# Exploring a minibinder for an Actinoplanes lectin domain protein

The target is a ricin B lectin domain-containing protein from Actinoplanes.

Target sequence: MFSGKRQVYLLPRNSEATFALDKAGRMTLSEDFGDRALFVLTPVRDDKFWIRTAKVRSGGEALCVTVKGKSVVTAGCDTTTESQLFRFRRTGESNGKPTYTIRTGKDIYLVQDPDGKLGNTGTGVAAVQIGEGTPDIDTPFVLPDRGKATLPALD

Starting binder sequence: SALDALEQAVESENYDEFDYIMQYLLSSGQYSNEILFSMGEDYIDDPEEHAEAKKRLEALKRQHQ

Here is the predicted structure of the unmutated complex.
Amino acid sequence: MFSGKRQVYLLPRNSEATFALDKAGRMTLSEDFGDRALFVLTPVRDDKFWIRTAKVRSGGEALCVTVKGKSVVTAGCDTTTESQLFRFRRTGESNGKPTYTIRTGKDIYLVQDPDGKLGNTGTGVAAVQIGEGTPDIDTPFVLPDRGKATLPALD
Amino acid sequence: SALDALEQAVESENYDEFDYIMQYLLSSGQYSNEILFSMGEDYIDDPEEHAEAKKRLEALKRQHQ
Repeated sequence: MFSGKRQVYLLPRNSEATFALDKAGRMTLSEDFGDRALFVLTPVRDDKFWIRTAKVRSGGEALCVTVKGKSVVTAGCDTTTESQLFRFRRTGESNGKPTYTIRTGKDIYLVQDPDGKLGNTGTGVAAVQIGEGTPDIDTPFVLPDRGKATLPALD
Repeated sequence: SALDALEQAVESENYDEFDYIMQYLLSSGQYSNEILFSMGEDYIDDPEEHAEAKKRLEALKRQHQ
């Protein structure tokens, strides 16, 4: 699931809604497990990954999930844009499947935020700082495998 | 990159090179072992076509449980 060869959902543990892009390219919580919910985890450098759109295109190109303030959006992929580079940390299991937190930078985490209390983004999703001593508000994700990715080769 | 070489080792059926690159990456600590094994499984793609690479990957998993 971390090679750039497989497409996955980004599904919060015990959630009926998955991360999916809206028509404006913003990450939302959605019960529509369609093409807008499919992503490809692509190693870029070190222990960091792009979250690329598996099906959604702009100008014929896949997009990268991007943190912009507290919002989670998409933009053209750029290896030098740190807010497009994510680390995945194992947190446990859900129904025999591993769970991960998703982080960019030092301590900015992708979280479900259905009430808007964490980020007030209007999408049900936020990027929030979670540090030492912060309450346990992180979101563990399962990453259900949905088959081969059809993205062009990087290079 | 080591990941490109790993993919190429699977595709060219160079299983000694596959083992060498996997052990190099395991020892480096660049990825957690679980993430690295997930990458290896992805490159195999079809375990029946790449049965020897699958066998070697499972042996490495057992060694690093």

None of these binders has been made or tested, so every structure and binding effect here is a computed prediction.

## 1. E to K at position 13

For the mutant with E to K at position 13, the interface with the target is predicted to bind better. This binder residue sits in a loop and makes no lasting contact with the target, either as glutamate or as lysine, so the contacts don't explain the gain. The binder is rich in acidic residues, and reversing one charge might ease repulsion within it or shift its long-range electrostatics, but that is conjecture. The change is kept, and this mutant becomes the incumbent, the design to beat.

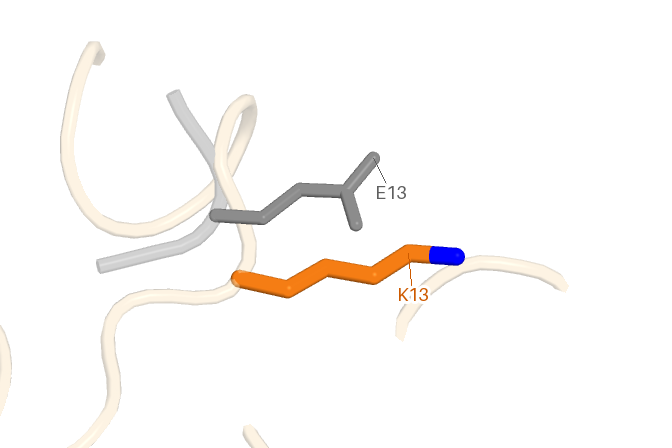
E to K at binder position 13, with the old side chain in gray and the new one in orange; target residues would be blue, but none is near enough to draw. Only one of the repeated predictions is pictured each time, with dashes for its possible hydrogen bonds; some don't hold up in repeat predictions, and the text doesn't count them.

## 2. E to D at position 34

Evaluated for its effect on binding, E to D at position 34 gets a favorable prediction. In the binder's third helix, E34 lies against the target's R90, forms a salt bridge with it and hydrogen bonds to the target's Y100. Aspartate, one carbon shorter, keeps the packing and the hydrogen bond but gives up the salt bridge.

Evidently the modelled interface can do without that ion pair. One possible reason for the gain is that a shorter side chain has less freedom to lose when it settles against Y100. D34 joins K13 in the new incumbent.

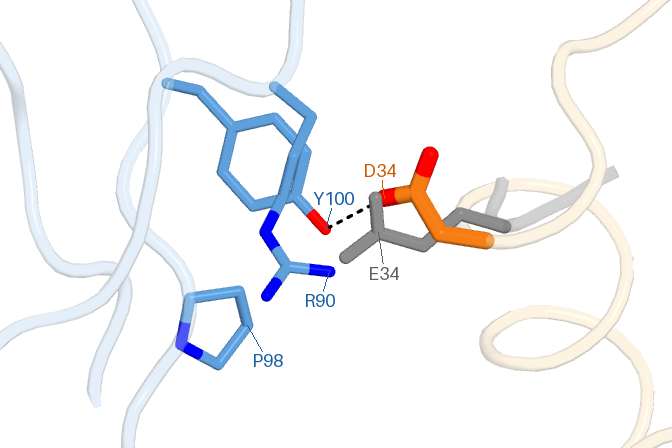
E to D at binder position 34, with the target's R90, P98 and Y100.

## 3. H to Y at position 50

In silico, H to Y at position 50 should leave affinity for the target about where it is. The position is in the binder's fourth helix, and neither ring makes a persistent contact with the target. Tyrosine offers more surface for packing, but it appears to have no partner across the interface. The incumbent keeps H50.

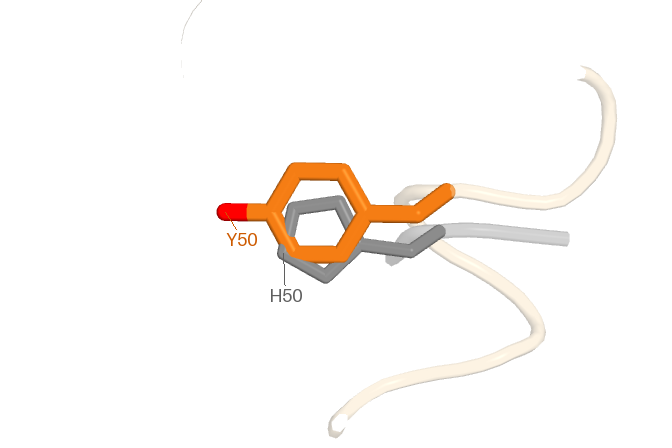
H to Y at binder position 50, with no target residue close enough to show.

## 4. I to M at position 35

The prediction for I to M at position 35 places it far below the incumbent. From the third helix, the binder's I35 nestles against two target phenylalanines, F2 and F88. Methionine still reaches F2 but trades F88 for F49. The neighbors shift too: the binder's S38 loses its packing with F2, and its M39 leaves the target's P43 and picks up S3.

Both side chains are hydrophobic, so the likely issue is shape. Compact, branched isoleucine seems to seat this helix in a way that long, flexible methionine cannot. I35 stays.

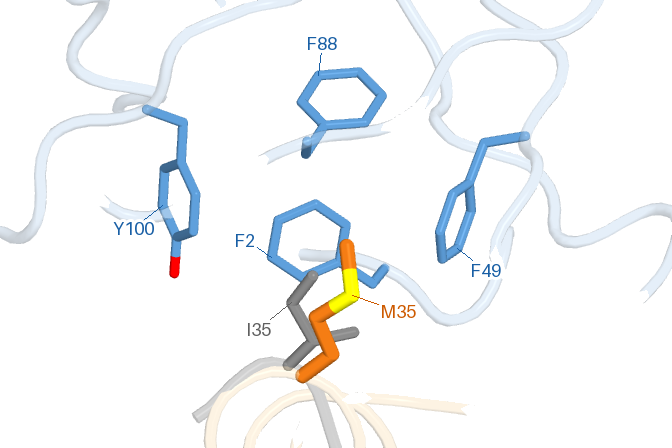
I to M at binder position 35, among the target's F2, F49, F88 and Y100.

## 5. Y to E at position 31

The expected effect on affinity of Y to E at position 31 is strongly detrimental. Y31, in the binder loop before the third helix, rests on the target's D47 and F49. With glutamate there, no reliable bound arrangement emerges, so the new contacts are unknown.

The old ones suggest an explanation: the change removes an aromatic partner for F49 and brings a negative charge toward D47. This mutant cannot tell us which matters more. The incumbent retains Y31.

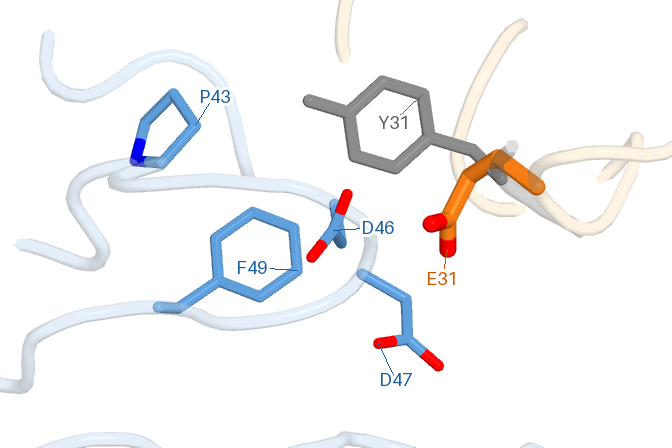
Y to E at binder position 31, near the target's P43, D46, D47 and F49.

## 6. I to Y at position 35

Compared with the incumbent, I to Y at position 35 is predicted to reduce affinity sharply. Isoleucine's packing against the target's F2 and F88 gives way to a complex too uncertain to read contacts from. An aromatic ring might look like a natural match for phenylalanines, but tyrosine is much bulkier and carries a hydroxyl that needs a partner. Along with the methionine result, this suggests a site that is particular about shape. The change is dropped.

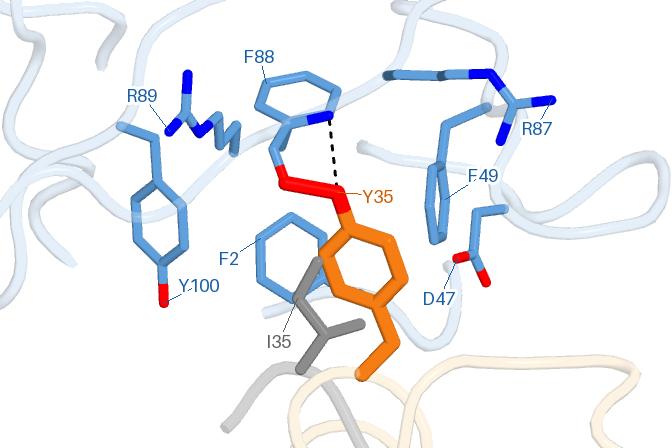
I to Y at binder position 35, with target residues including F2, F49, F88 and Y100.

## 7. Q to N at position 30

With Q to N at position 30, the binder is predicted to bind worse. Q30, in the same binder loop as Y31, leans on the target's D46 and hydrogen bonds to its backbone. Asparagine makes both of these contacts too, so they don't account for the loss. Perhaps the shorter amide reaches D46 only with poorer geometry or some strain in the loop. Q30 remains.

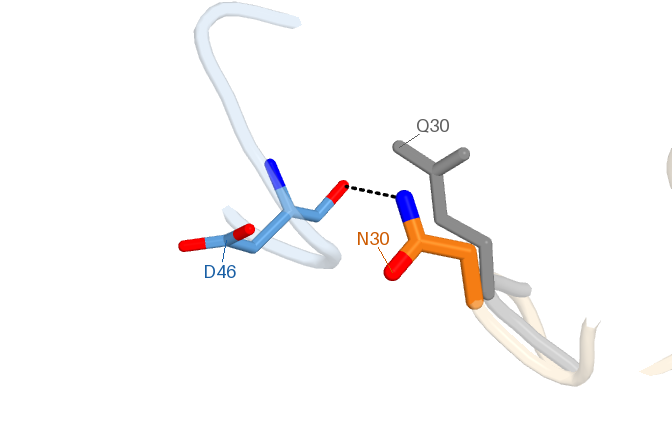
Q to N at binder position 30, beside the target's D46.

## 8. M to R at position 39

The computed verdict on M to R at position 39 is strongly unfavorable. M39 extends from the binder's third helix onto the target's F2, P43 and F49, a nonpolar patch well suited to an uncharged, adaptable side chain. The arginine mutant cannot be placed on the target with any confidence. Arginine has a long aliphatic stem, but its charged tip is costly to take out of water, and this patch probably offers little in return. The incumbent keeps M39.

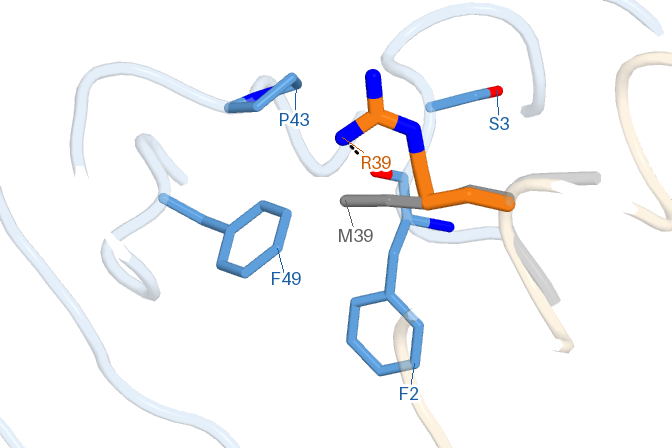
M to R at binder position 39, with the target's F2, S3, P43 and F49.

## 9. Q to E at position 30

In the model, Q to E at position 30 should lower affinity for the target. Where the binder's glutamine hydrogen bonds to the backbone of the target's D46, glutamate only grazes D46 and D47.

The two side chains are almost the same size, but glutamate has no amide to donate a hydrogen bond, and it presents a negative charge to two aspartates. Read alongside the asparagine mutant, this suggests that the position benefits from both glutamine's length and its neutral amide. Q30 stays.

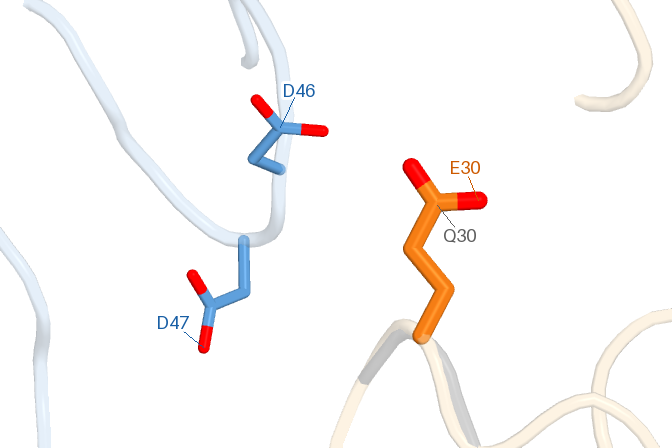
Q to E at binder position 30, next to the target's D46 and D47.

## 10. D to N at position 45

The prediction for D to N at position 45 puts it roughly level with the incumbent. D45 lies in the loop after the binder's third helix and forms a salt bridge with the target's K148. Asparagine keeps the shape, removes the charge and has no stable contact with the target.

The bridge therefore seems to contribute little, as is common when water competes for both charges. With no clear gain, the incumbent keeps D45.

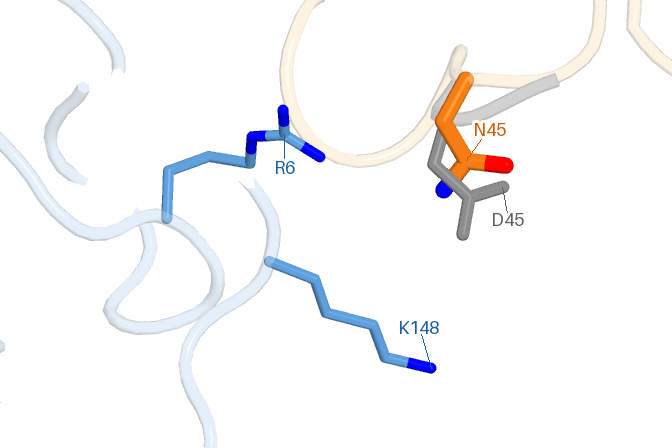
D to N at binder position 45, with the target's R6 and K148.

## 11. S to T at position 38

The predicted effect on affinity of S to T at position 38 is severely detrimental. S38, on the binder's third helix, hydrogen bonds to the backbone of the target's M1 and sits against F2. Threonine touches both residues but loses the hydrogen bond.

It still has a hydroxyl, so the inference is that its extra methyl group, branching close to the helix backbone, keeps that hydroxyl from pointing where it is needed. S38 is retained.

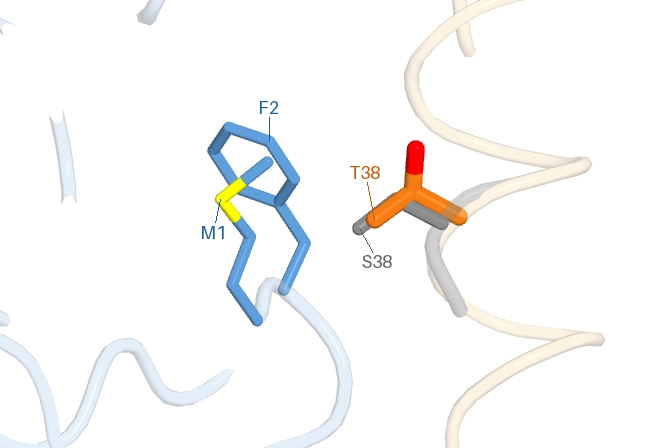
S to T at binder position 38, against the target's M1 and F2.

## 12. D to T at position 42

Relative to the incumbent, D to T at position 42 is predicted to weaken binding greatly. D42, on the binder's third helix, hydrogen bonds to the backbone of the target's M1, F2 and S3 and to the S3 side chain. It also packs against S3 and R6, and sits near the like-charged D145 of the target. The threonine mutant has no dependable binding mode.

A carboxylate is well suited to accepting hydrogen bonds from successive backbone NH groups, a job that threonine's lone hydroxyl is unlikely to match. Any relief from repulsion by D145 apparently falls well short of compensating. D42 stays.

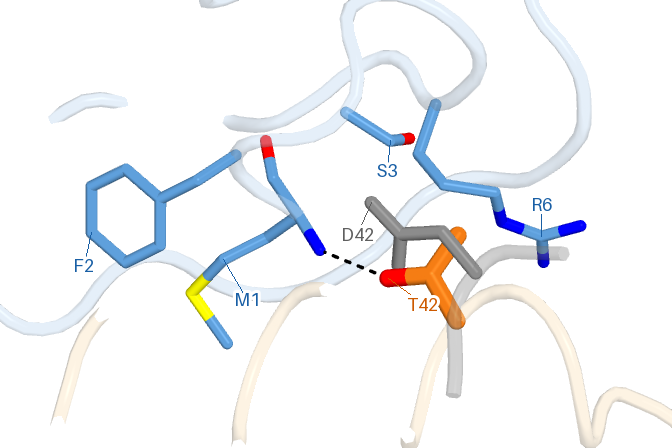
D to T at binder position 42, with the target's M1, F2, S3 and R6.

## 13. Y to G at position 43

For the mutant with Y to G at position 43, the modelled interface binds far worse. Y43, late in the binder's third helix, lays its broad side chain against the target's S3 and K5. With glycine, the model cannot settle on a convincing complex.

Glycine removes that packing surface and also tends to destabilize helices, so either effect could be responsible. The incumbent keeps Y43.

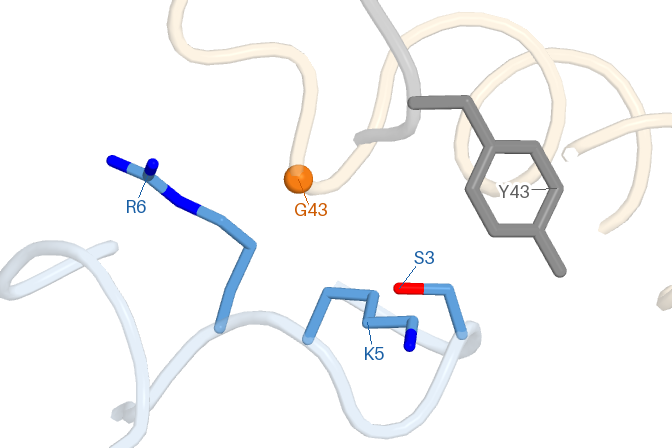
Y to G at binder position 43, overlaid on the earlier design's pose, with the target's S3, K5 and R6.

## 14. D to W at position 45

Assessed for binding, D to W at position 45 draws a strongly unfavorable prediction. The binder's salt bridge to the target's K148 disappears, and tryptophan finds no consistent contact to replace it.

Asparagine loses the same bridge at no evident cost, so the contacts alone don't explain this drop. More plausibly, a bulky, hydrophobic ring disturbs a loop that suits a small polar residue. The change is discarded.

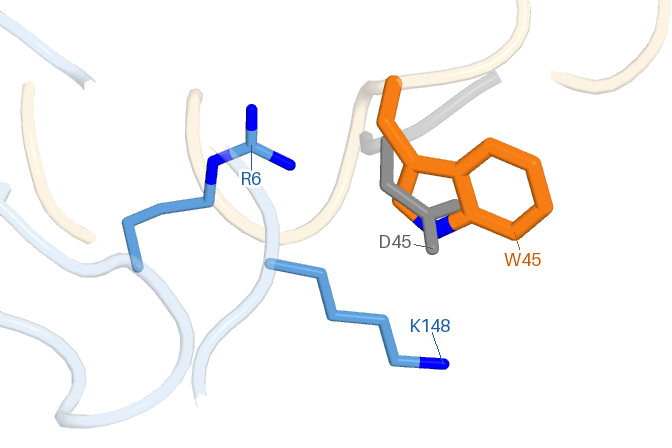
D to W at binder position 45, with the target's R6 and K148.

## 15. S to E at position 38

By computation, S to E at position 38 should lower affinity for the target. Glutamate lies against the target's M1 and F2 but lacks serine's hydrogen bond to the M1 backbone. Elsewhere, the binder's D42 gains packing with M1, while its D34 loses the hydrogen bond to the target's Y100.

The predicted penalty is milder than for the smaller threonine, so bulk cannot be the whole story. Both replacements lose the bond to M1, which points to that bond as serine's likely advantage. S38 remains.

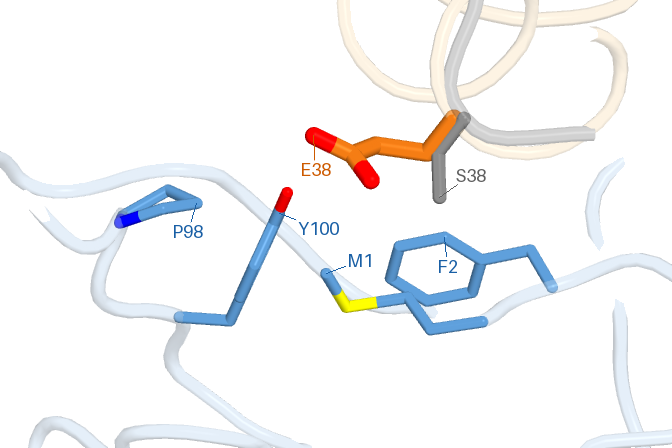
S to E at binder position 38, with the target's M1, F2, P98 and Y100.

## 16. I to D at position 35

The prediction for I to D at position 35 leaves it far beneath the incumbent. Isoleucine gives the binder a nonpolar surface against the target's F2 and F88, whereas the aspartate mutant yields no trustworthy placement. A short, charged side chain would probably pack poorly among these rings and be expensive to bury. Like methionine and tyrosine, it fails to supply isoleucine's combination of compact shape and hydrophobicity, and I35 stays.

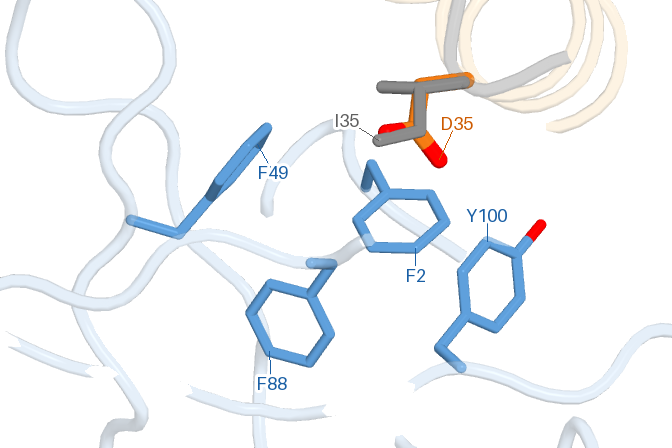
I to D at binder position 35, overlaid on the earlier design's pose, with the target's F2, F49, F88 and Y100.

## The final design

The best design overall is the second mutant, which carries E to K at position 13 and E to D at position 34. It is predicted to bind far better than the starting design, and its interface is modelled with confidence.

Final binder sequence: SALDALEQAVESKNYDEFDYIMQYLLSSGQYSNDILFSMGEDYIDDPEEHAEAKKRLEALKRQHQ

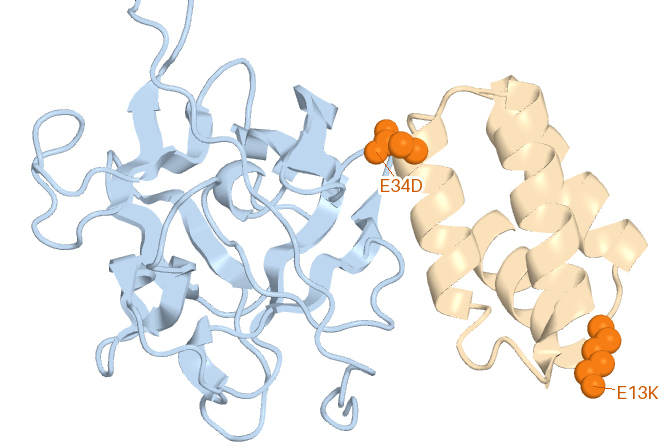
The whole final complex, with the target in pale blue, the binder in pale orange and the side chains that differ from the start as orange spheres.

## What this target wants from a binder

The predictions favor a well-fitted hydrophobic center over the target's F2, P43, F49 and F88. On the binder, that means compact isoleucine at position 35, nonpolar methionine at 39 and aromatic tyrosine at 31. Charged replacements fare very poorly at all three, and position 35 also rejects a longer or bulkier side chain.

They also favor precise recognition of the start of the target chain. The binder's S38 offers a small hydroxyl to the M1 backbone, D42 offers a carboxylate to the backbone of M1 through S3, and Y43 covers S3 and K5. Even the modest step from serine to threonine is predicted to be costly.

Around this center, the predictions prefer glutamine at binder position 30, facing the target's D46, and aspartate over glutamate at 34, beside the target's R90 and Y100. Lysine is favored over glutamate at binder position 13 despite making no steady contact. Position 45 accepts aspartate or asparagine but not tryptophan. The binder's L3 and E7 meet the target's P43 and K5, though no mutant tests their value.

The salt bridges to the target's R90 and K148 both look dispensable. What the predictions advise against is disturbing the hydrophobic fit, giving up hydrogen bonds to the target's backbone, or pointing negative charge at its D46 and D47.